# Mutating a minibinder against a single-stranded DNA-binding protein

The target is a single-stranded DNA-binding protein from Actinomycetes, or possibly one domain of it.

Target sequence: MTGKTPMTITGNLCADIELRFTPNGVAVTNFTVASTPRHYNKQTLKWEDGETLFIRCRVWRDQAENMAESRLRKGTRVTVTGNLQQASWQDEQENKHTVYELEAEDVAASMRYAQVTVKRIVRDQQESGTHTTQTRGAEAAQPV

Starting binder sequence: DMVNFSKMSDAEIQARLDRLAEDPELRGVYEEAMRRIAASGQSPRAFFVDNPKMARKVARAMAQQ

In silico complex, binder last:
Amino acid sequence: MTGKTPMTITGNLCADIELRFTPNGVAVTNFTVASTPRHYNKQTLKWEDGETLFIRCRVWRDQAENMAESRLRKGTRVTVTGNLQQASWQDEQENKHTVYELEAEDVAASMRYAQVTVKRIVRDQQESGTHTTQTRGAEAAQPV
Amino acid sequence: DMVNFSKMSDAEIQARLDRLAEDPELRGVYEEAMRRIAASGQSPRAFFVDNPKMARKVARAMAQQ
């Protein structure tokens, strides 16, 4: 009904997370996820890698800050759920450029090959933070 | 347009921070940032990379100049 194109991709970060800020102070991070599907080869009787899919993702606001503070590194395995969008522009020679980008609603660290320590976000006016568990995401995990 | 502290030198960051102190309305942000950088023992760049909430506050202040 919304006309949005939902997508979920699981794969590895192509680089460390870099946080940027708009002039209005809004946090954003852009990153690429590399997902390599596997298929069973009936001739070799083995699982084999297919072509890698590279998807650009964008995360805003508190989630972007949380990702940066979790110090997610190149190679960290994540699952990104969101809506696929297209952006287009013309360059100075009037050539049209089109890119596709996954506007993330949720990013999760995968525990398939890593251990995760969770740190609960504590708000200044709340007392519930006295038992907050510290999070180190995939950065804390050995080895991936 | 965008502020990316990981792509700025410490000298560039410090120069931008020092300009905040010139505006009485932004001086509070400057003083908080300088206090926390000093307490952290990190360079300005490393501090802002590690501390997104403070980085956001500073980036917003820089835009008001």

Nothing here rests on measurement: every structure and every effect on binding is predicted.

## 1. V3I/F5E

The binder's Val3 forms a backbone-to-backbone hydrogen bond with the target's Phe21, and its loop neighbour Phe5 packs against that same residue. Does V3I/F5E damage the interface?

Yes, predicted binding suffers. The variant has no reliable bound position, plausibly because a charged glutamate is a poor partner for an aromatic ring. The starting design remains the parent, the best design so far and the base for further mutations.

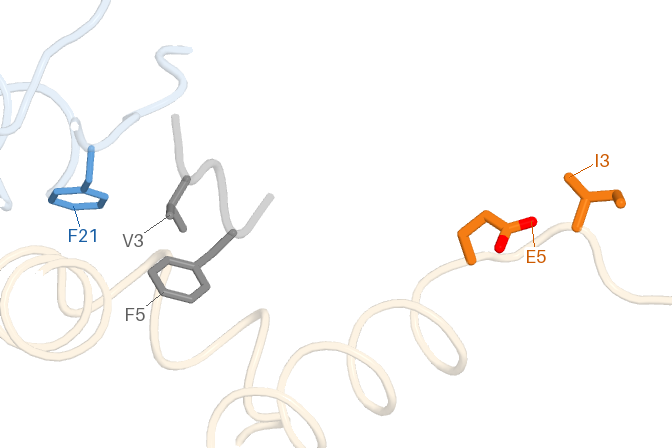
V3I/F5E beside target Phe21, with old side chains in gray, new ones in orange and the target in blue. Only one of the repeated predictions is pictured each time, with dashes for its possible hydrogen bonds; the text follows the consensus of the predictions, so the two can differ.

## 2. M2A/K53E

Binder Met2 lies across target Arg20, Thr22 and Val28, while Lys53, in the binder's fourth helix, forms a salt bridge with target Glu65. If we swap in M2A/K53E, does the binder hold on any differently?

Yes, it is predicted to lose hold, and no clear docking emerges. Alanine probably covers too little surface, and glutamate may repel Glu65. Either could be responsible, and neither is kept.

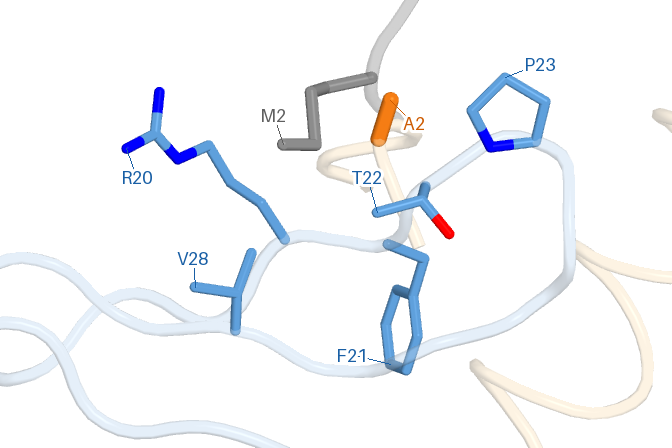
M2A with target residues Arg20 to Pro23 and Val28.

## 3. N4D/S6A

Binder Asn4 hydrogen-bonds to target Glu18 and rests against target Arg20; binder Ser6 only grazes Glu18. If the parent acquires N4D/S6A, which way does binding move?

Downward, by prediction, with no dependable complex to inspect. Aspartate may trade a hydrogen-bond donor for repulsion from Glu18. The parent stays.

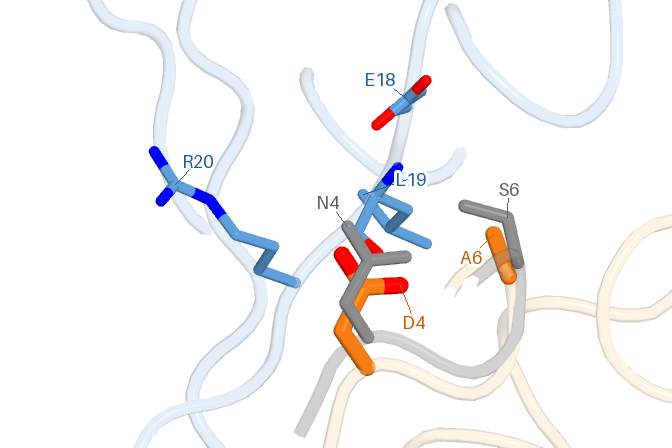
N4D/S6A near target Glu18, Leu19 and Arg20.

## 4. K53L/A55K

On the binder's fourth helix, Lys53 pairs with target Glu65 and Ala55 sits against target Phe21. Does K53L/A55K reduce the binder's hold?

Yes, the modelled hold is reduced and the placement becomes uncertain, so the pair is dropped. Leucine cannot form a salt bridge, and a long, charged lysine probably fits badly where a methyl group meets the ring.

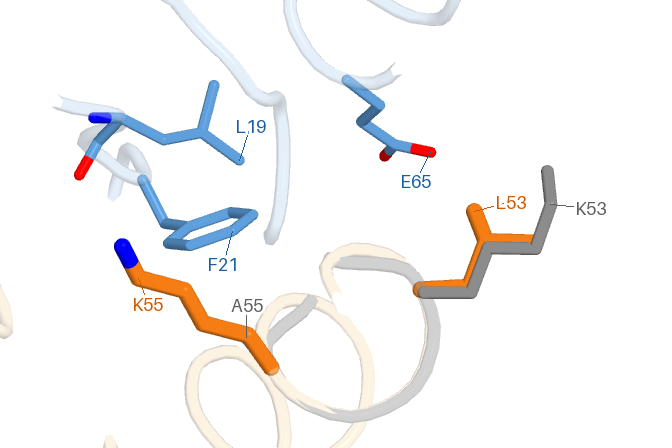
K53L/A55K with target Leu19, Phe21 and Glu65.

## 5. F5N/D50E/A63M

Binder Phe5 contacts target Phe21, binder Asp50 forms a salt bridge with target Arg71, and binder Ala63 touches target Pro23. Does F5N/D50E/A63M lose affinity?

Yes, predicted affinity is lost, along with any well-defined binding mode. Since D50E preserves the charge, the missing aromatic ring is a likelier suspect, though the bulkier methionine could matter too. None is carried forward.

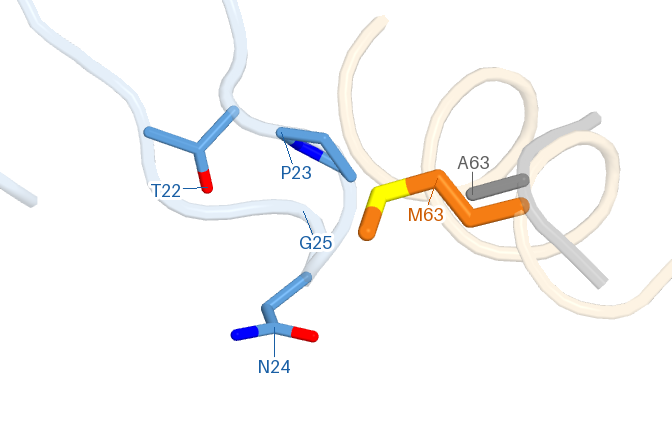
A63M beside target residues Thr22 to Gly25.

## 6. N4D/R56T

Binder Asn4 hydrogen-bonds to target Glu18. Binder Arg56 lies against target Phe21 and Gly25 and forms a salt bridge with target Glu65. Is N4D/R56T favourable or unfavourable for binding?

Unfavourable, the prediction says, and the variant has no convincing fit. N4D again puts an acid beside Glu18, but its effect cannot be separated from that of threonine, which tends to suit helices poorly. The parent stands.

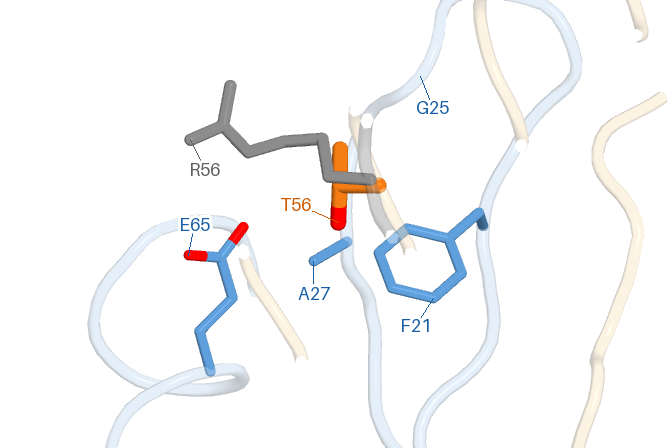
R56T with target Phe21, Gly25, Ala27 and Glu65.

## 7. N4M/S6E

The binder's Asn4 and Ser6 both lie by target Glu18, the first hydrogen-bonded and the second hardly in contact. Does N4M/S6E harm the interface?

Yes, binding is expected to suffer, and the contacts cannot be read reliably. Methionine gives up the side-chain hydrogen bond, while the new glutamate may repel Glu18. Both are discarded.

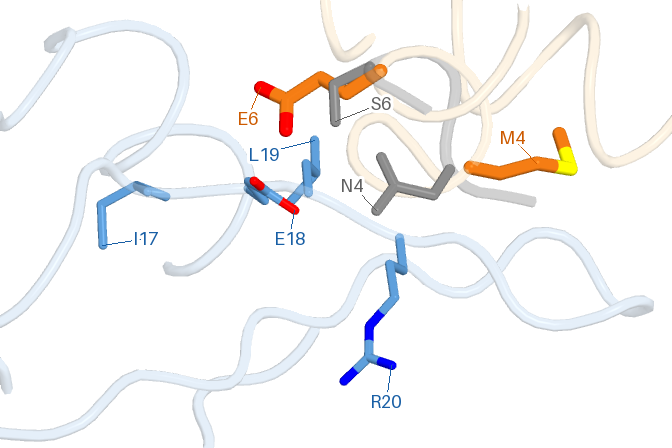
N4M/S6E alongside target residues Ile17 to Arg20.

## 8. M2L/P52W

Binder Met2 covers target Arg20, Thr22 and Val28, and binder Pro52 nestles against target Leu19, Glu65 and Glu69. With M2L/P52W swapped in, does the grip change?

Yes, the computed grip weakens, leaving no trustworthy arrangement. Tryptophan may be too large for the spot that compact proline fills, although leucine could share the blame. The parent is unchanged.

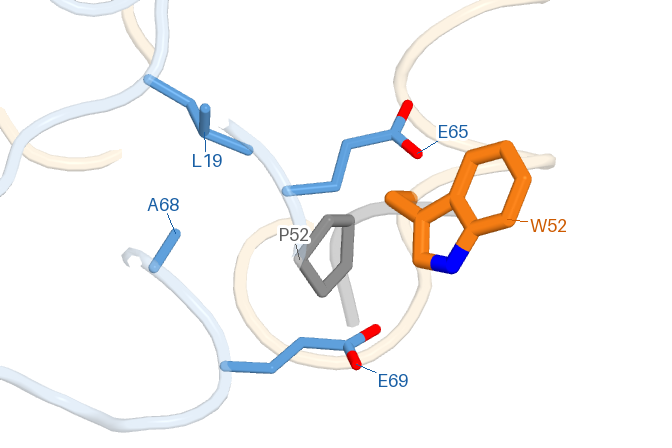
P52W among target Leu19, Glu65, Ala68 and Glu69.

## 9. D1N/F5Y/A55F

The binder's Asp1 brushes target Phe21 and Pro23, while its Phe5 and Ala55 both pack against Phe21. Where would D1N/F5Y/A55F take binding?

Downward, according to the prediction, with the binder's position unresolved. An added hydroxyl and an added ring may overcrowd the space around Phe21. The variant is set aside.

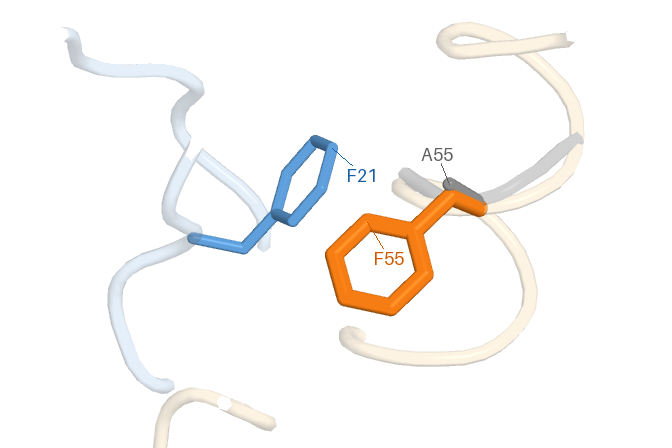
A55F next to target Phe21.

## 10. V3Y/D50Q/R56N

The binder's Val3 bonds to the backbone of target Phe21, and its Asp50 and Arg56 pair with target Arg71 and Glu65 respectively. Does V3Y/D50Q/R56N loosen the hold?

Yes, the predicted hold is looser, and the parent stays. With no credible docking, the cause is open: tyrosine's bulk, asparagine's weak helix preference and the removal of both charges are all candidates.

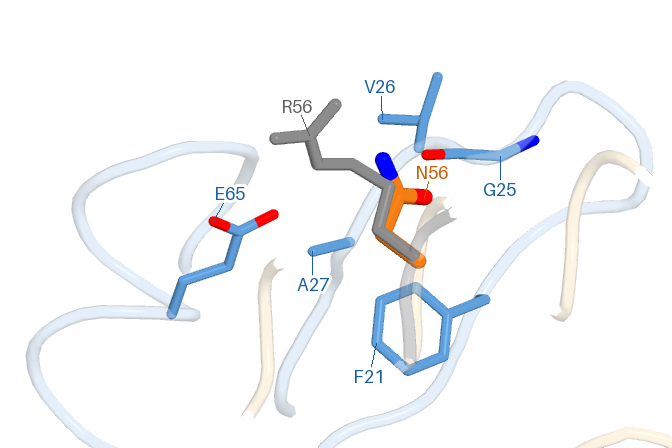
R56N with target Phe21, Gly25, Val26, Ala27 and Glu65.

## 11. V3I/D18S

Binder Val3 holds target Phe21 through its backbone, while Asp18, in the binder's first helix, has no consistent target contact. Does V3I/D18S cost affinity?

No, predicted affinity is about the same, so the parent is retained. Ile3 keeps the backbone bond and Ser18 stays out of the interface, though binder Met2 loses its packing against target Arg20. This tolerance of isoleucine points to F5E as the problem in the first variant.

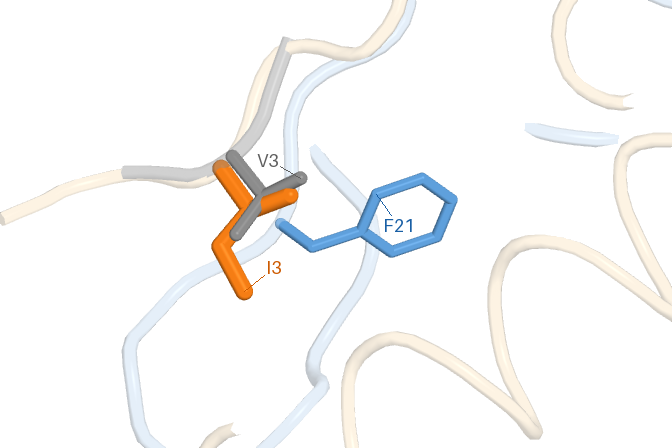
V3I beside target Phe21.

## 12. R56H/R60Q

Binder Arg56 contacts target Phe21, Gly25 and Glu65. One helical turn along, Arg60 skims the target's Pro23, Asn24 and Gly25. Is R56H/R60Q favourable or unfavourable?

Unfavourable for modelled binding, and it is not kept. The complex is too uncertain to reveal why, although histidine's rigid ring may fit poorly where a flexible arginine lies.

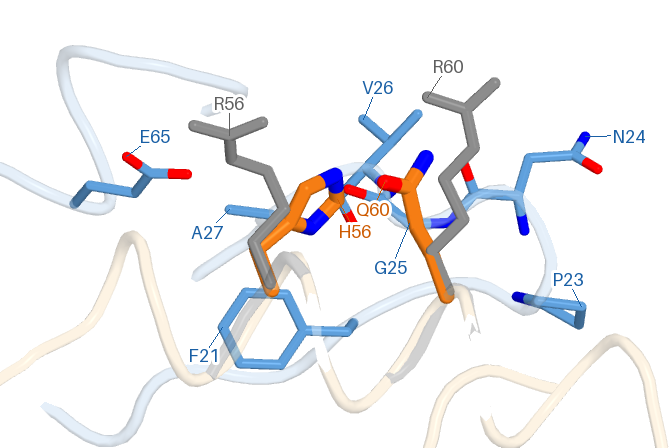
R56H/R60Q with target Phe21, Pro23 to Ala27, and Glu65.

## 13. F5H/R60M

Binder Phe5 leans on target Phe21, and binder Arg60 just reaches the target stretch from Pro23 to Gly25. Does F5H/R60M damage the interface?

Yes, computed binding suffers and no clear orientation emerges, so the parent stays. Histidine is aromatic but more polar than phenylalanine. Its showing fits a preference for a hydrophobic ring here, though R60M may contribute.

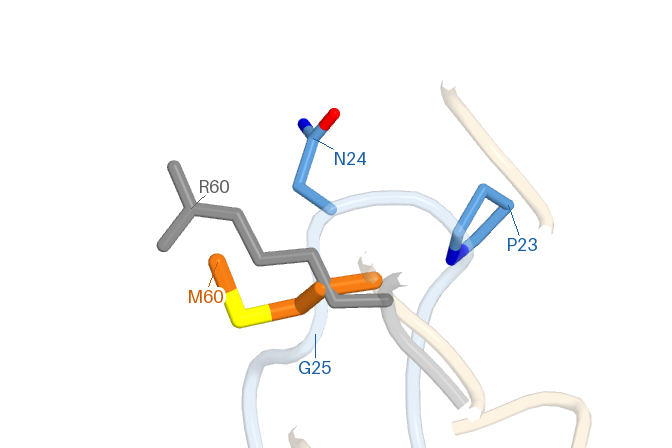
R60M near target Pro23, Asn24 and Gly25.

## 14. M2L/N4W/A55M

The binder's Met2 and Asn4 both touch target Arg20, Asn4 also bonds to target Glu18, and binder Ala55 meets target Phe21. Does M2L/N4W/A55M hold on any differently?

Yes, it loses hold in the prediction and lacks a dependable bound structure. Larger side chains at binder positions 4 and 55 may keep the partners from sitting closely together. All three mutations are dropped.

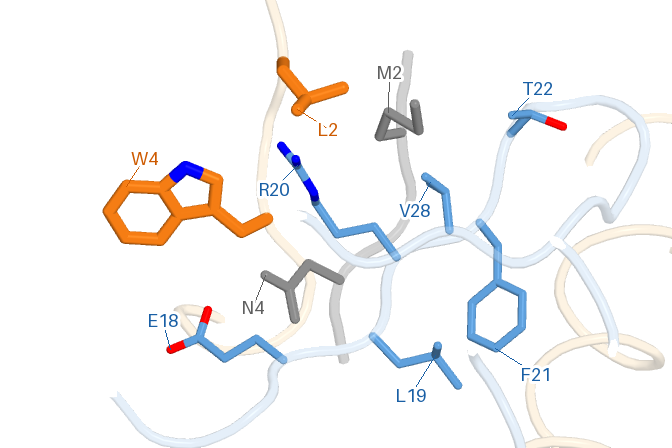
M2L/N4W with target residues Glu18 to Thr22 and Val28.

## 15. V3L/D50M

Binder Val3 makes the backbone bond to target Phe21, and Asp50, in the binder's third helix, pairs with target Arg71. If the parent gains V3L/D50M, which way does binding go?

Probably nowhere: predicted binding stays about flat, and the parent remains. Leu3 keeps the bond and adds packing against Phe21, while Met50 rests against Arg71. Either the salt bridge is dispensable or the new packing makes up for it.

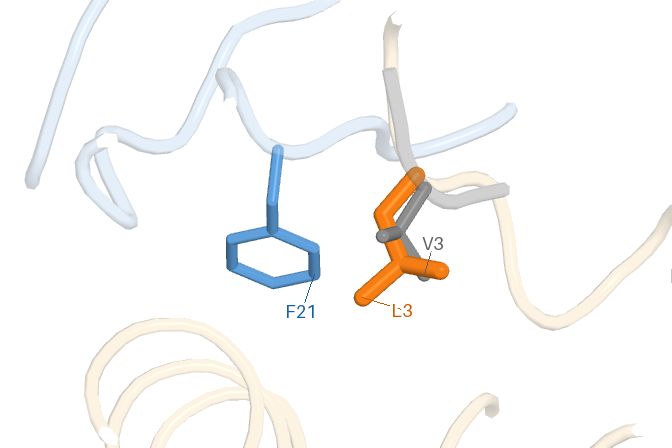
V3L beside target Phe21.

## 16. D1G/R56A

Binder Asp1 lightly touches target Phe21 and Pro23. Binder Arg56 packs against target Phe21 and Gly25 and pairs with target Glu65. Does D1G/R56A reduce the hold?

No, the predicted hold becomes far firmer, and this variant is the new parent. Ala56 packs against Phe21 and Glu65, while Gly1 makes only glancing contact. Binder Asp50 gains a backbone hydrogen bond to target Arg71, and binder Pro52 trades target Leu19 for Ala68. The binder's Met2 and Ala63 lose their packing against target Val28 and Pro23 respectively.

Small, helix-friendly alanine may let the binder settle in a way that threonine, asparagine and histidine do not. Still, the contacts do not readily explain so large a gain, and neither mutation can be credited alone.

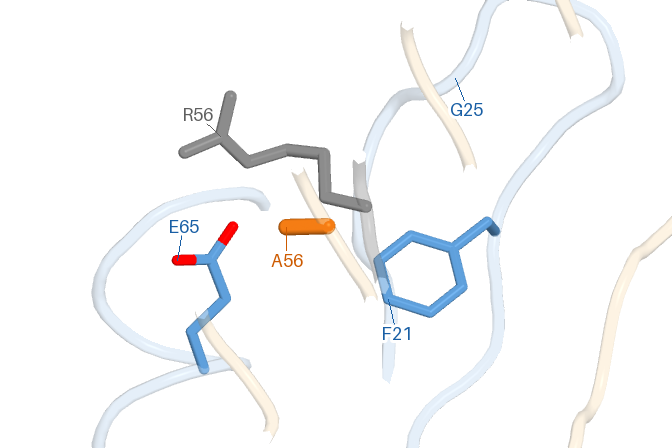
R56A with target Phe21, Gly25 and Glu65.

## 17. M2Y/K53R

In this parent, binder Met2 lies on target Arg20, Phe21 and Thr22, while binder Lys53 only grazes target Glu65, Asn66 and Glu69. Does M2Y/K53R lose affinity?

No, it gains predicted affinity and becomes the parent. Tyr2 keeps methionine's contacts and also reaches target Val28, and Arg53 packs against target Ile121. The broad ring plausibly covers the target's strands better, though arginine's reach may also help.

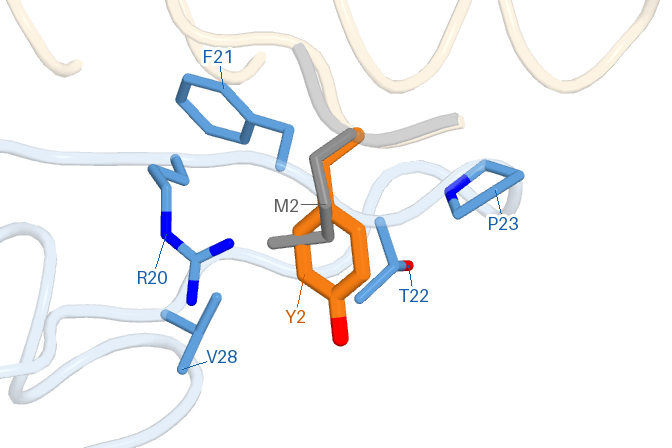
M2Y with target residues Arg20 to Pro23 and Val28.

## 18. G1D/A56R/A59V

Binder Gly1 skims target Phe21 to Pro23, binder Ala56 touches target Phe21 and Glu65, and binder Ala59 also meets Phe21. Is G1D/A56R/A59V, which restores two starting residues, favourable or unfavourable?

Favourable for predicted binding, making it the new parent. Arg56 keeps alanine's packing partners and forms salt bridges with target Glu65 and Glu127. Val59 touches both Phe21 and target Gly25, and binder Arg60 gains a hydrogen bond to the Gly25 backbone. Asp1 merely brushes Pro23, while the binder's Pro52 and Ala63 lose their packing against target Ala68 and Asn24 respectively.

Undoing a helpful pair of mutations can thus be part of another gain. Valine's extra packing may be responsible, or arginine may suit a binder that now carries Tyr2 and Arg53.

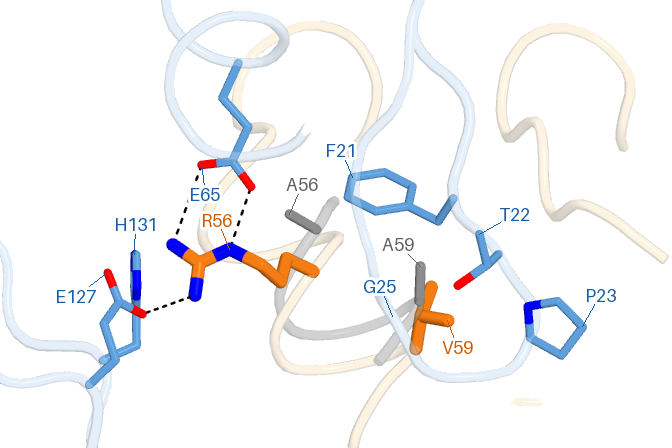
A56R/A59V with target residues including Phe21, Gly25, Glu65 and Glu127.

## 19. V3I/A38R

Binder Val3 still bonds to the backbone of target Phe21, and Ala38, in the binder's second helix, makes no lasting target contact. Does V3I/A38R damage the interface?

No, binding is predicted to hold at about the same level, and the parent is kept. Ile3 preserves the backbone bond and Arg38 finds no steady partner, which likely explains why so little changes.

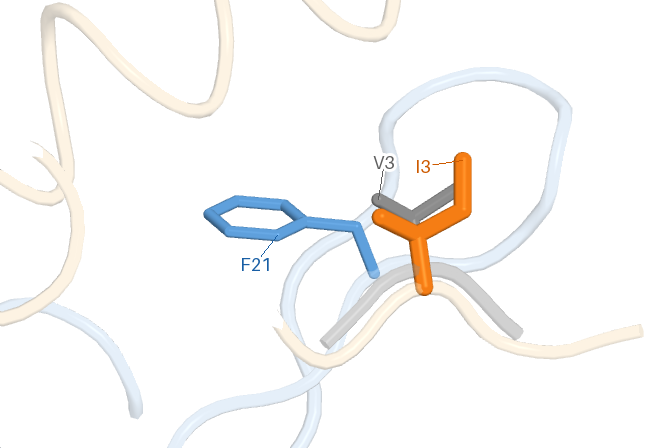
V3I next to target Phe21.

## What this target wants from a binder

The best design is variant 18, with a well-defined modelled interface and far better predicted binding than the start. Its net mutations are M2Y/K53R/A59V.

Final binder sequence: DYVNFSKMSDAEIQARLDRLAEDPELRGVYEEAMRRIAASGQSPRAFFVDNPRMARKVVRAMAQQ

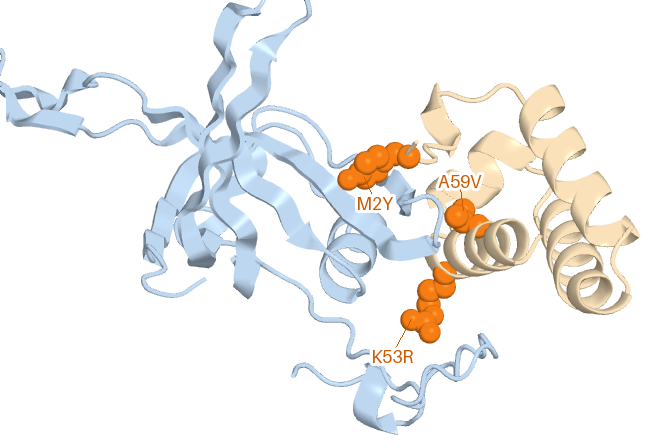
The final complex, with the target in pale blue, the binder in pale orange and side chains that differ from the start as orange spheres.

The predictions favour a binder that surrounds target Phe21 with snug, mostly hydrophobic packing, here from its Phe5, Ala55, Arg56 and Val59. Binder position 3 adds a backbone hydrogen bond and accepts valine, isoleucine or leucine. At position 2, a broad side chain such as tyrosine covers target Arg20, Thr22 and Val28, while compact Pro52 fits against target Leu19, Glu65 and Glu69.

Around that core, they favour complementary polar groups. The binder's Asn4 and Lys7 engage target Glu18, its Arg56 pairs with target Glu65 and Glu127, and its Arg60 bonds to the backbone of target Gly25. Some salt bridges look negotiable: alanine at binder position 56 is part of a large gain, and methionine can replace binder Asp50 against target Arg71, at least alongside V3L. Binder Arg53 ends up near the like charge of target Arg123, so its own value is unclear.

The predictions disfavour variants that put acids near target Glu18 or Glu65, more polar residues at binder position 5, or bulky ones at positions 4, 52 and 55. Because every variant combines mutations, these preferences for single positions remain inferences.